Nanobody design against the putative glyoxalase PhnB

The target was PhnB, a putative glyoxalase superfamily protein from Pseudonocardiaceae. The site was a stretch of β-strands and the loops around them, mixing nonpolar side chains with a few charged ones. All structures and binding outcomes here were computed, and none was tested in an experiment.

Target sequence: MIWPCLMYRDAEAARVFLTEVFGFTEKVTVRDGDRIAHAEVAWPEGGGIMYGTVGNHPDYPQQVPGTQWVCVYTKDPDAVHERAVAAKATVMTEPYDAEYGARNVAIADSEGNVWTFGTYQGA

Starting nanobody: EVQLVESGGGLVQAGGSLRLSCAASGFTDPILTMTWYRQAPGKEREWVAAINLLDLTDYADSVKGRFTISRDNSKNTVYLQMNSLKPEDTAVYYCNVYVLLDAVSSANYWGQGTQVTVSS

Predicted complex (target, then binder):
């Protein structure tokens, strides 16, 4: 099992977005004052991510917030799309059927990371 | 046809300012990130500044506080305001556009570059 680690400039906004818009389940949230130091969310259909707060510090070009791309398996990408539209999230790619038999949608999170929700489970 | 056209380069004395523009045309796919890179003679191309689809920006340490990236969504144009220029900022400046082709593929497009020369 793989757990991607994401960094957010505003992890509280990300927490709300991940749980209320995408539909992740909160598992762990560790705070240092009003800042999220470490958090874990699970996807109902398996897997999850870890995330936390990062400052806009120049020493991590690969850690620049808003530059990650995550693919999530779901049997129902249209349901995620409906929640995203209702929340006025940025839909990058409207739901479509790929020639290899998958249905996909791509949505930007609160900081512009791209999340692809699709029916393809990998080879 | 997809095109990226940089402009605004030139010769300027140290301490001066320039504003670079990168006009993007022909893109039918969503643009995720617009980025400025630069390359001095004999050196590797280096990342300078970026702005994403939600206007989140970041800068290389060497330019932070002196350069500002911005964009005009109505024109698909990104700008780099360069203040307090130093001779070490001399380089060809390249615009890069990172687009989402579909939910699982992407592409980078590069401009031809614009020369910035800062004299002491």
């Amino acid at each position: 099992m793989i757990w991607p680690c994401l960094m957010y400039r505003d992890a509280e906004a990300a927490r709300v977005f991940l749980t209320e818009v995408f539909g992740f389940t909160e598992k762990v949230t560790v705070r240092d004052g009003d800042r999220i130091a470490h958090a874990e969310v699970a996807w109902p259909e398996g897997g999850g991510i870890m995330y936390g707060t990062v400052g806009n510090h120049p020493d991590y070009p690969q850690q620049v917030p808003g530059t990650q791309w995550v693919c999530v398996y779901t049997k129902d990408p249209d349901a995620v799309h409906e929640r995203a539209v209702a929340a006025k999230a940025t839909v990058m790619t409207e739901p479509y059927d790929a020639e290899y038999g998958a249905r996909n949608v791509a949505i930007a999170d609160s900081e512009g990371n791209v999340w692809t929700f699709g029916t393809y489970q990998g080879a | 046809e997809v095109q990226l056209v940089e402009s605004g380069g030139g010769l300027v004395q140290a301490g001066g300012s320039l504003r670079l523009s990168c006009a993007a045309s022909g893109f039918t796919d969503p643009i995720l990130t617009m980025t400025w890179y630069r390359q001095a003679p004999g050196k590797e191309r280096e990342w300078v500044a970026a702005i994403n689809l939600l206007d989140l920006t970041d800068y290389a340490d060497s330019v932070k506080g002196r350069f500002t990236i911005s964009r005009d969504n109505s024109k698909n144009t990104v700008y780099l305001q360069m203040n307090s220029l130093k001779p070490e900022d001399t380089a060809v400046y390249y615009c890069n556009v990172y687009v989402l082709l579909d939910a699982v593929s992407s592409a980078n497009y590069w401009g031809q570059g614009t020369q910035v020369t800062v004299s002491s």

Numbering runs sequentially along each chain and follows no antibody scheme. Each design changed the template, meaning the best nanobody up to that point, and was compared with it.

Design 1. With L32G/D58W/L100K/S105G, binding probably deteriorated sharply, and the complex could not be modelled with confidence. Binder L32 in CDR1 and L100 in CDR3 had both rested on target M92 and V114, with L100 also reaching W69. Binder D58 and S105 had only grazed the target. Stripping one leucine and putting a charge in place of the other plausibly spoiled this nonpolar patch, though no change was tested alone.

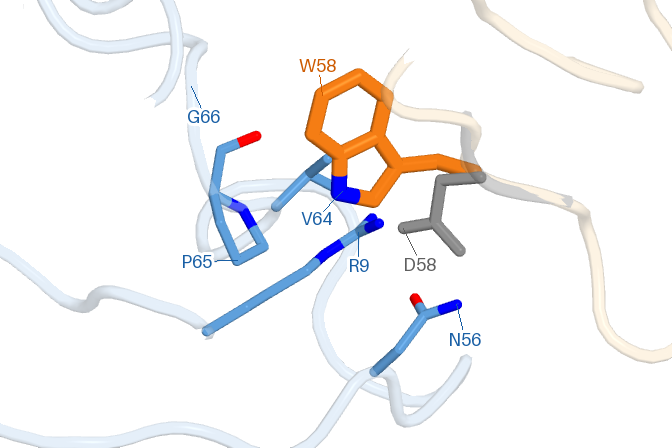
D58W laid onto the earlier design's pose near target R9, V64 and P65, with the old side chain in gray, the new one in orange and target residues in blue. Here and below, any dashes link polar atoms that lie close in one sampled model; the text follows the consensus of the predictions, so the two can differ.

Design 2. L54T/L56I/T57W/A103E likely made a much poorer binder, again without a reliable pose. In CDR2, L54 had lain against target E111, L56 against R9, P65 and E111, and the backbone of T57 had hydrogen-bonded to R9. In CDR3, A103 had sat among target T93, Y96 and N104, its backbone bonded to T116. Glutamate may have been too large and polar there, but the cause could equally have been in CDR2.

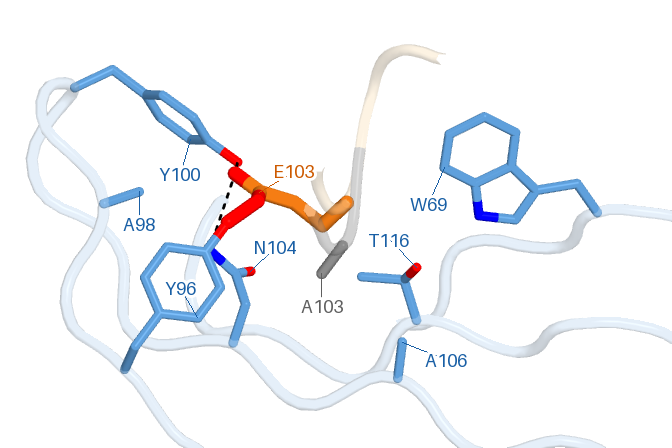
A103E near target Y96, N104 and T116.

Design 3. L56A was predicted to weaken binding, and left the pose uncertain. Alanine was probably too short to replace the leucine's packing against the target's P65 ring and the side chains of R9 and E111.

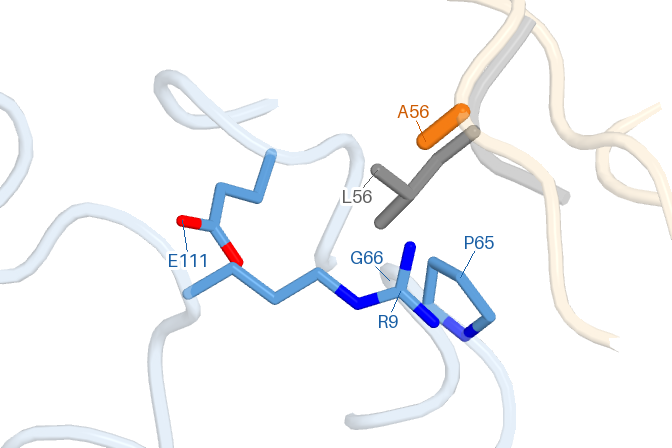
L56A near target R9, P65 and E111.

Design 4. L56E was classed as strongly reducing predicted affinity, and no dependable complex emerged. Glutamate might in principle have paired with target R9, but it also brought a negative charge toward E111 and gave P65 a poor packing partner. Nonpolar bulk seemed to matter more than a possible salt bridge.

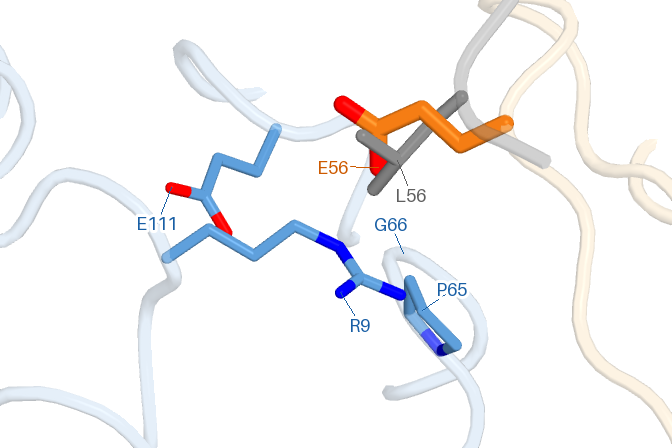
L56E near target R9, P65 and E111.

Design 5. Following L32I, the target was expected to be bound better, and this design became the template. Leucine had contacted target M92 and V114, whereas isoleucine kept only V114. The contacts did not explain the gain, though the β-branched shape may have fitted better.

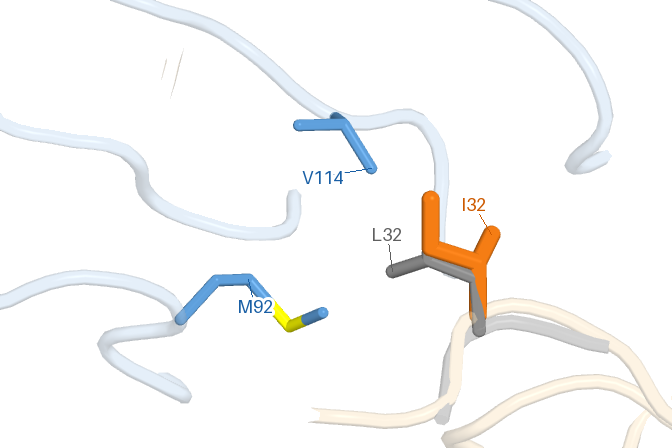
L32I beside target M92 and V114.

Design 6. L56S shifted predicted binding unfavorably. Serine traded the leucine's packing on target R9 and P65 for a hydrogen bond to R9. Elsewhere, binder N52 gained a bond to the target's G66 backbone, and binder L100 lost V114. As with alanine and glutamate, the result suggested that a large nonpolar side chain was worth more here than a polar contact.

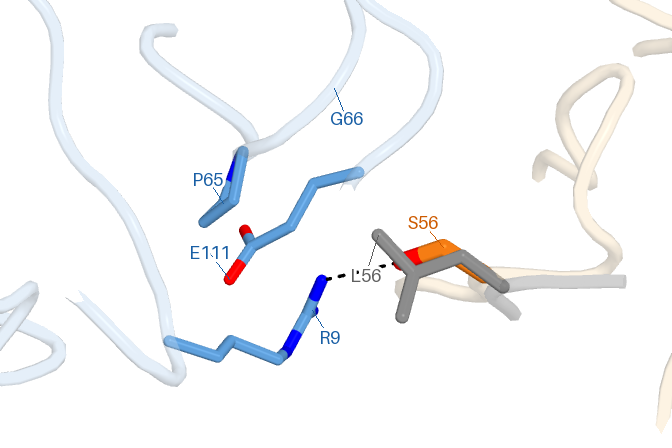
L56S near target R9 and P65.

Design 7. With L100M, binding probably improved, and the change joined L32I in the template. Methionine kept the leucine's contacts with target W69, M92 and V114 and extended to T93 and A106. Binder I32 now reached W69 and N52 bonded to the G66 backbone, while A103 lost target T93. A longer, flexible, still nonpolar chain appeared to follow this surface more closely.

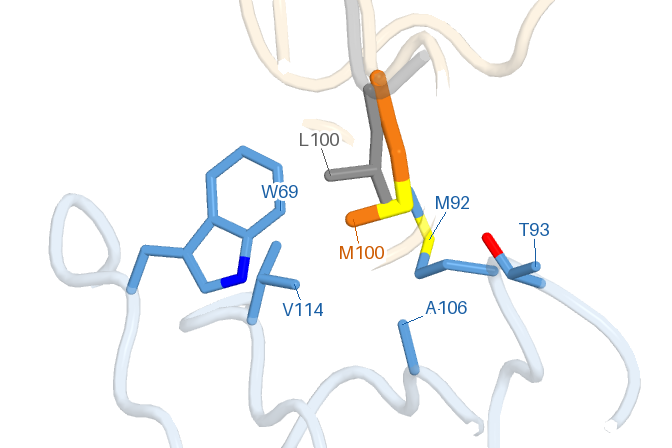
L100M among target W69, M92, T93, A106 and V114.

Design 8. N52H/Y98L/A103M/S105I likely bound far more poorly than the template, and its placement on the target was unresolved. Binder N52 had hydrogen-bonded to the backbones of target G66 and E111, and A103 had lain close to Y96 and N104, with backbone bonds to Y96 and T116. Binder Y98 and S105 had merely brushed W69. Disrupting the asparagine's bonds or crowding the alanine's niche were plausible causes that could not be separated.

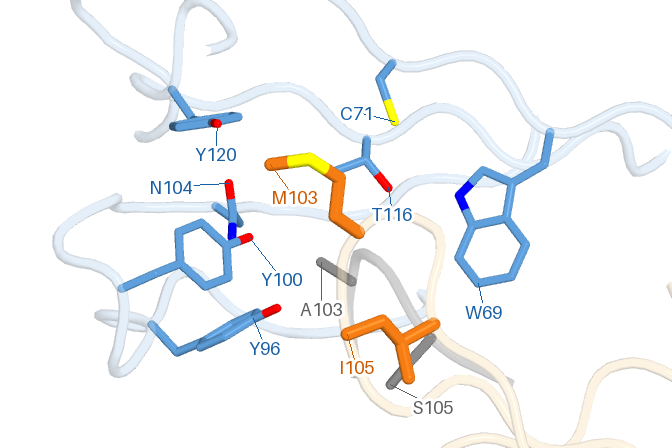
A103M and S105I near target W69, Y96, N104 and T116.

Design 9. The modelled effect of L54F was to weaken binding. Phenylalanine retained the leucine's contacts with target S110, E111 and G112 and added T90 and A108, while binder D58 picked up P65. However, binder I32 lost W69, N52 lost its bond to G66, and L53 lost A108. The ring may have won its extra contacts by displacing its neighbors.

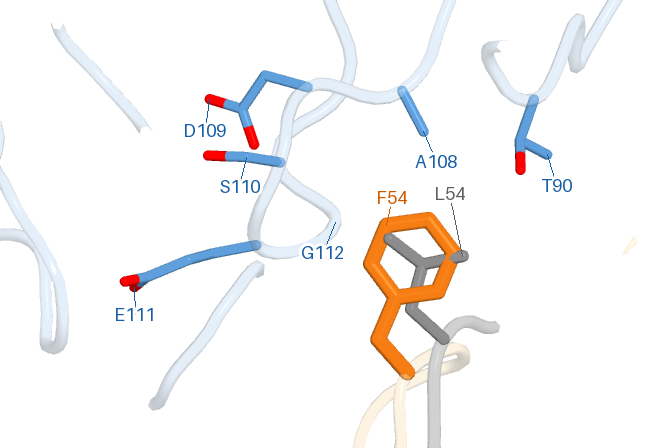
L54F near target T90, A108, S110, E111 and G112.

Design 10. P30L/A103T/S105D/S106P greatly reduced predicted affinity and yielded no trustworthy pose. Binder P30 had rested on target M92, A103 on Y96 and N104, and S106 on W69, which S105 only skimmed. A branched residue at 103 or a backbone-restricting proline at 106 could have distorted CDR3, but neither was isolated.

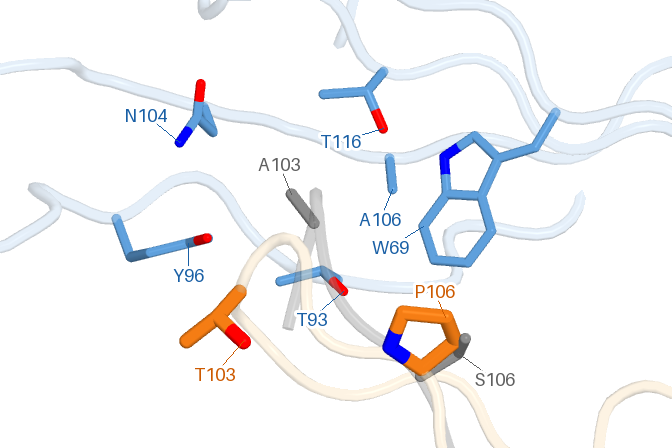
A103T and S106P laid onto the earlier design's pose near target W69, Y96, N104 and T116.

Design 11. After P30K, the target was expected to be bound about as well as by the template, which was retained. Proline had packed against target M92, and lysine made only glancing contact with it. That CDR1 contact therefore seemed to contribute little.

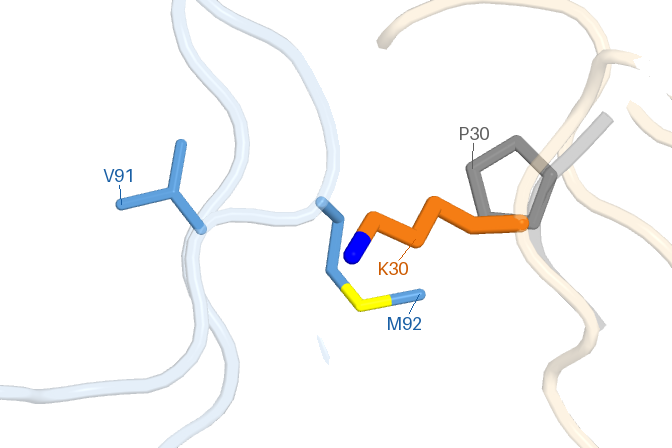
P30K near target V91 and M92.

Design 12. P30K/L53N/L54A/Y98R shifted predicted binding strongly in the favorable direction, and all four changes entered the template. Binder L53 had packed on target T90, M92, A108 and G112. Asparagine kept M92 and G112 and added a hydrogen bond to the G112 backbone. Binder A54 retained only E111 of the leucine's partners, K30 now lay along V91 and M92, and R98, like the tyrosine, hardly met W69. Binder A103 regained T93, while D58 lost V64 and M100 lost target A106. Less bulk and a new backbone bond may have seated CDR2 better. P30K had been neutral alone, but the gain could not be assigned to any one change.

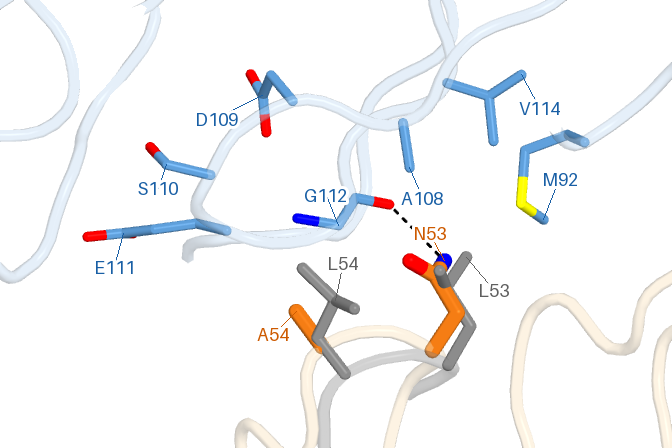
L53N and L54A near target M92, E111 and G112.

Design 13. With N53W, binding probably deteriorated severely. Tryptophan contacted target T90 and M92 but gave up both the packing on G112 and the hydrogen bond to its backbone. Binder M100 recovered target A106, evidently without compensating. This supported the idea that position 53 suited a compact side chain able to bond to the target loop.

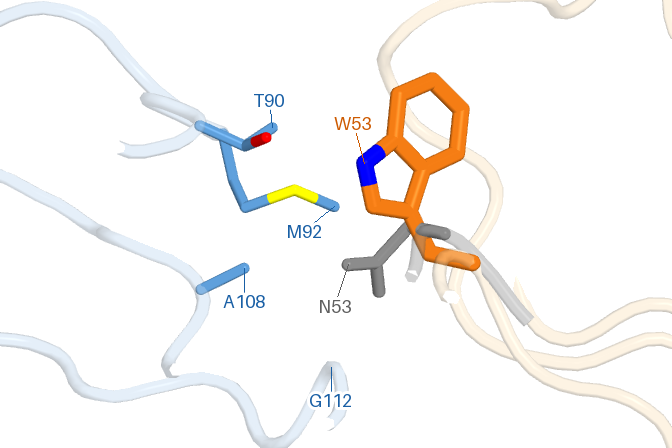
N53W near target T90, M92 and G112.

Design 14. I32F/A103S/V104F/S106T was likely a much poorer binder than the template. Binder F32 kept target W69 and V114, and T106 kept W69. Binder S103 added hydrogen bonds to W69 and T93 and packed on T116, but no longer on T93 or N104. Binder F104 pressed on target C71, N104 and T116, where valine had made little contact. The new contacts did not account for the drop. Binder M100 lost V114, hinting that the added bulk had disturbed the nonpolar patch.

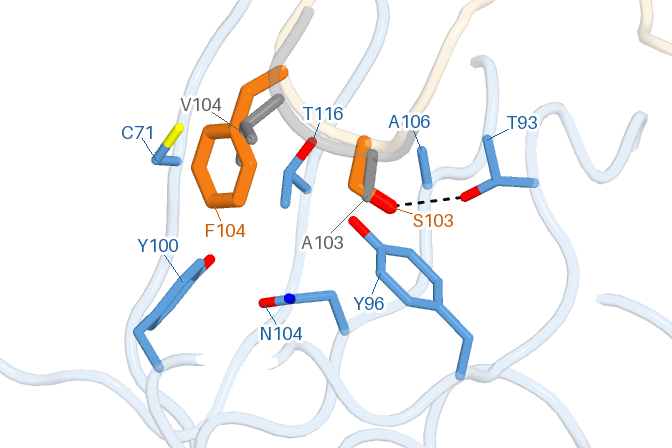
A103S and V104F near target C71, T93, Y96, N104 and T116.

Design 15. I32W/N53T/R98Q/V104I left predicted binding about where it was, and was not carried forward. Binder W32 kept target W69 and V114, spread to T67, Q68 and M92, and hydrogen-bonded to the G112 backbone. Binder T53 lost its own bond to G112 and touched only M92. Binder Q98 had no lasting contact and I104 stayed marginal, while D58 gained V64 and D102 engaged T93 and Y96. Gains around the tryptophan may have offset the loss at 53.

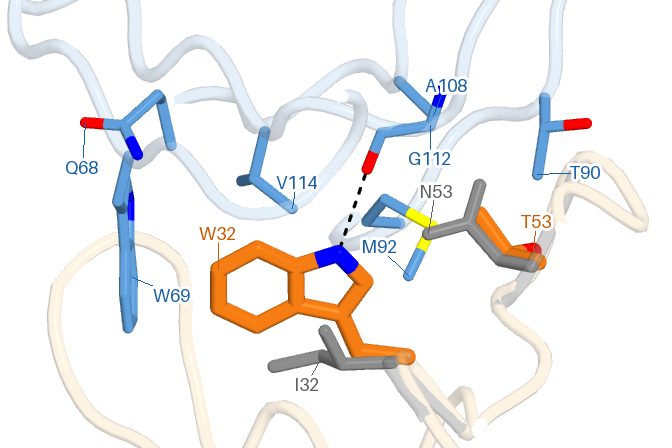
I32W and N53T near target W69, M92, G112 and V114.

Design 12 was the best overall, carrying P30K/L32I/L53N/L54A/Y98R/L100M. It was predicted to bind far better than the starting nanobody, with a confidently modelled interface.

Final nanobody: EVQLVESGGGLVQAGGSLRLSCAASGFTDKIITMTWYRQAPGKEREWVAAINNADLTDYADSVKGRFTISRDNSKNTVYLQMNSLKPEDTAVYYCNVRVMLDAVSSANYWGQGTQVTVSS

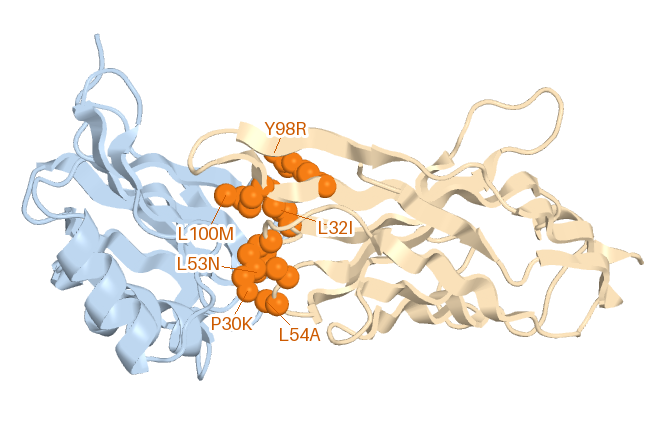
The final complex, with the target in pale blue, the binder in pale orange and side chains that differ from the start as orange spheres.

The predictions favored nonpolar cover for target W69, M92 and V114, best supplied by isoleucine at binder position 32 and methionine at 100, with S106 also against W69. In CDR2, they favored leucine at 56 against target R9 and P65, and a compact asparagine at 53 bonded to the G112 backbone, accompanied by alanine at 54. The best design also kept the hydrogen bonds from binder N52 to target G66 and E111, and from T57 to R9. Alanine looked safest at binder position 103, beside target Y96 and T116, although its replacements all failed in combination with other changes. Position 30 tolerated both proline and lysine. The predictions argued against small or charged residues at 56, aromatic bulk at 53 or 54, and treating extra contacts as a sign of better binding.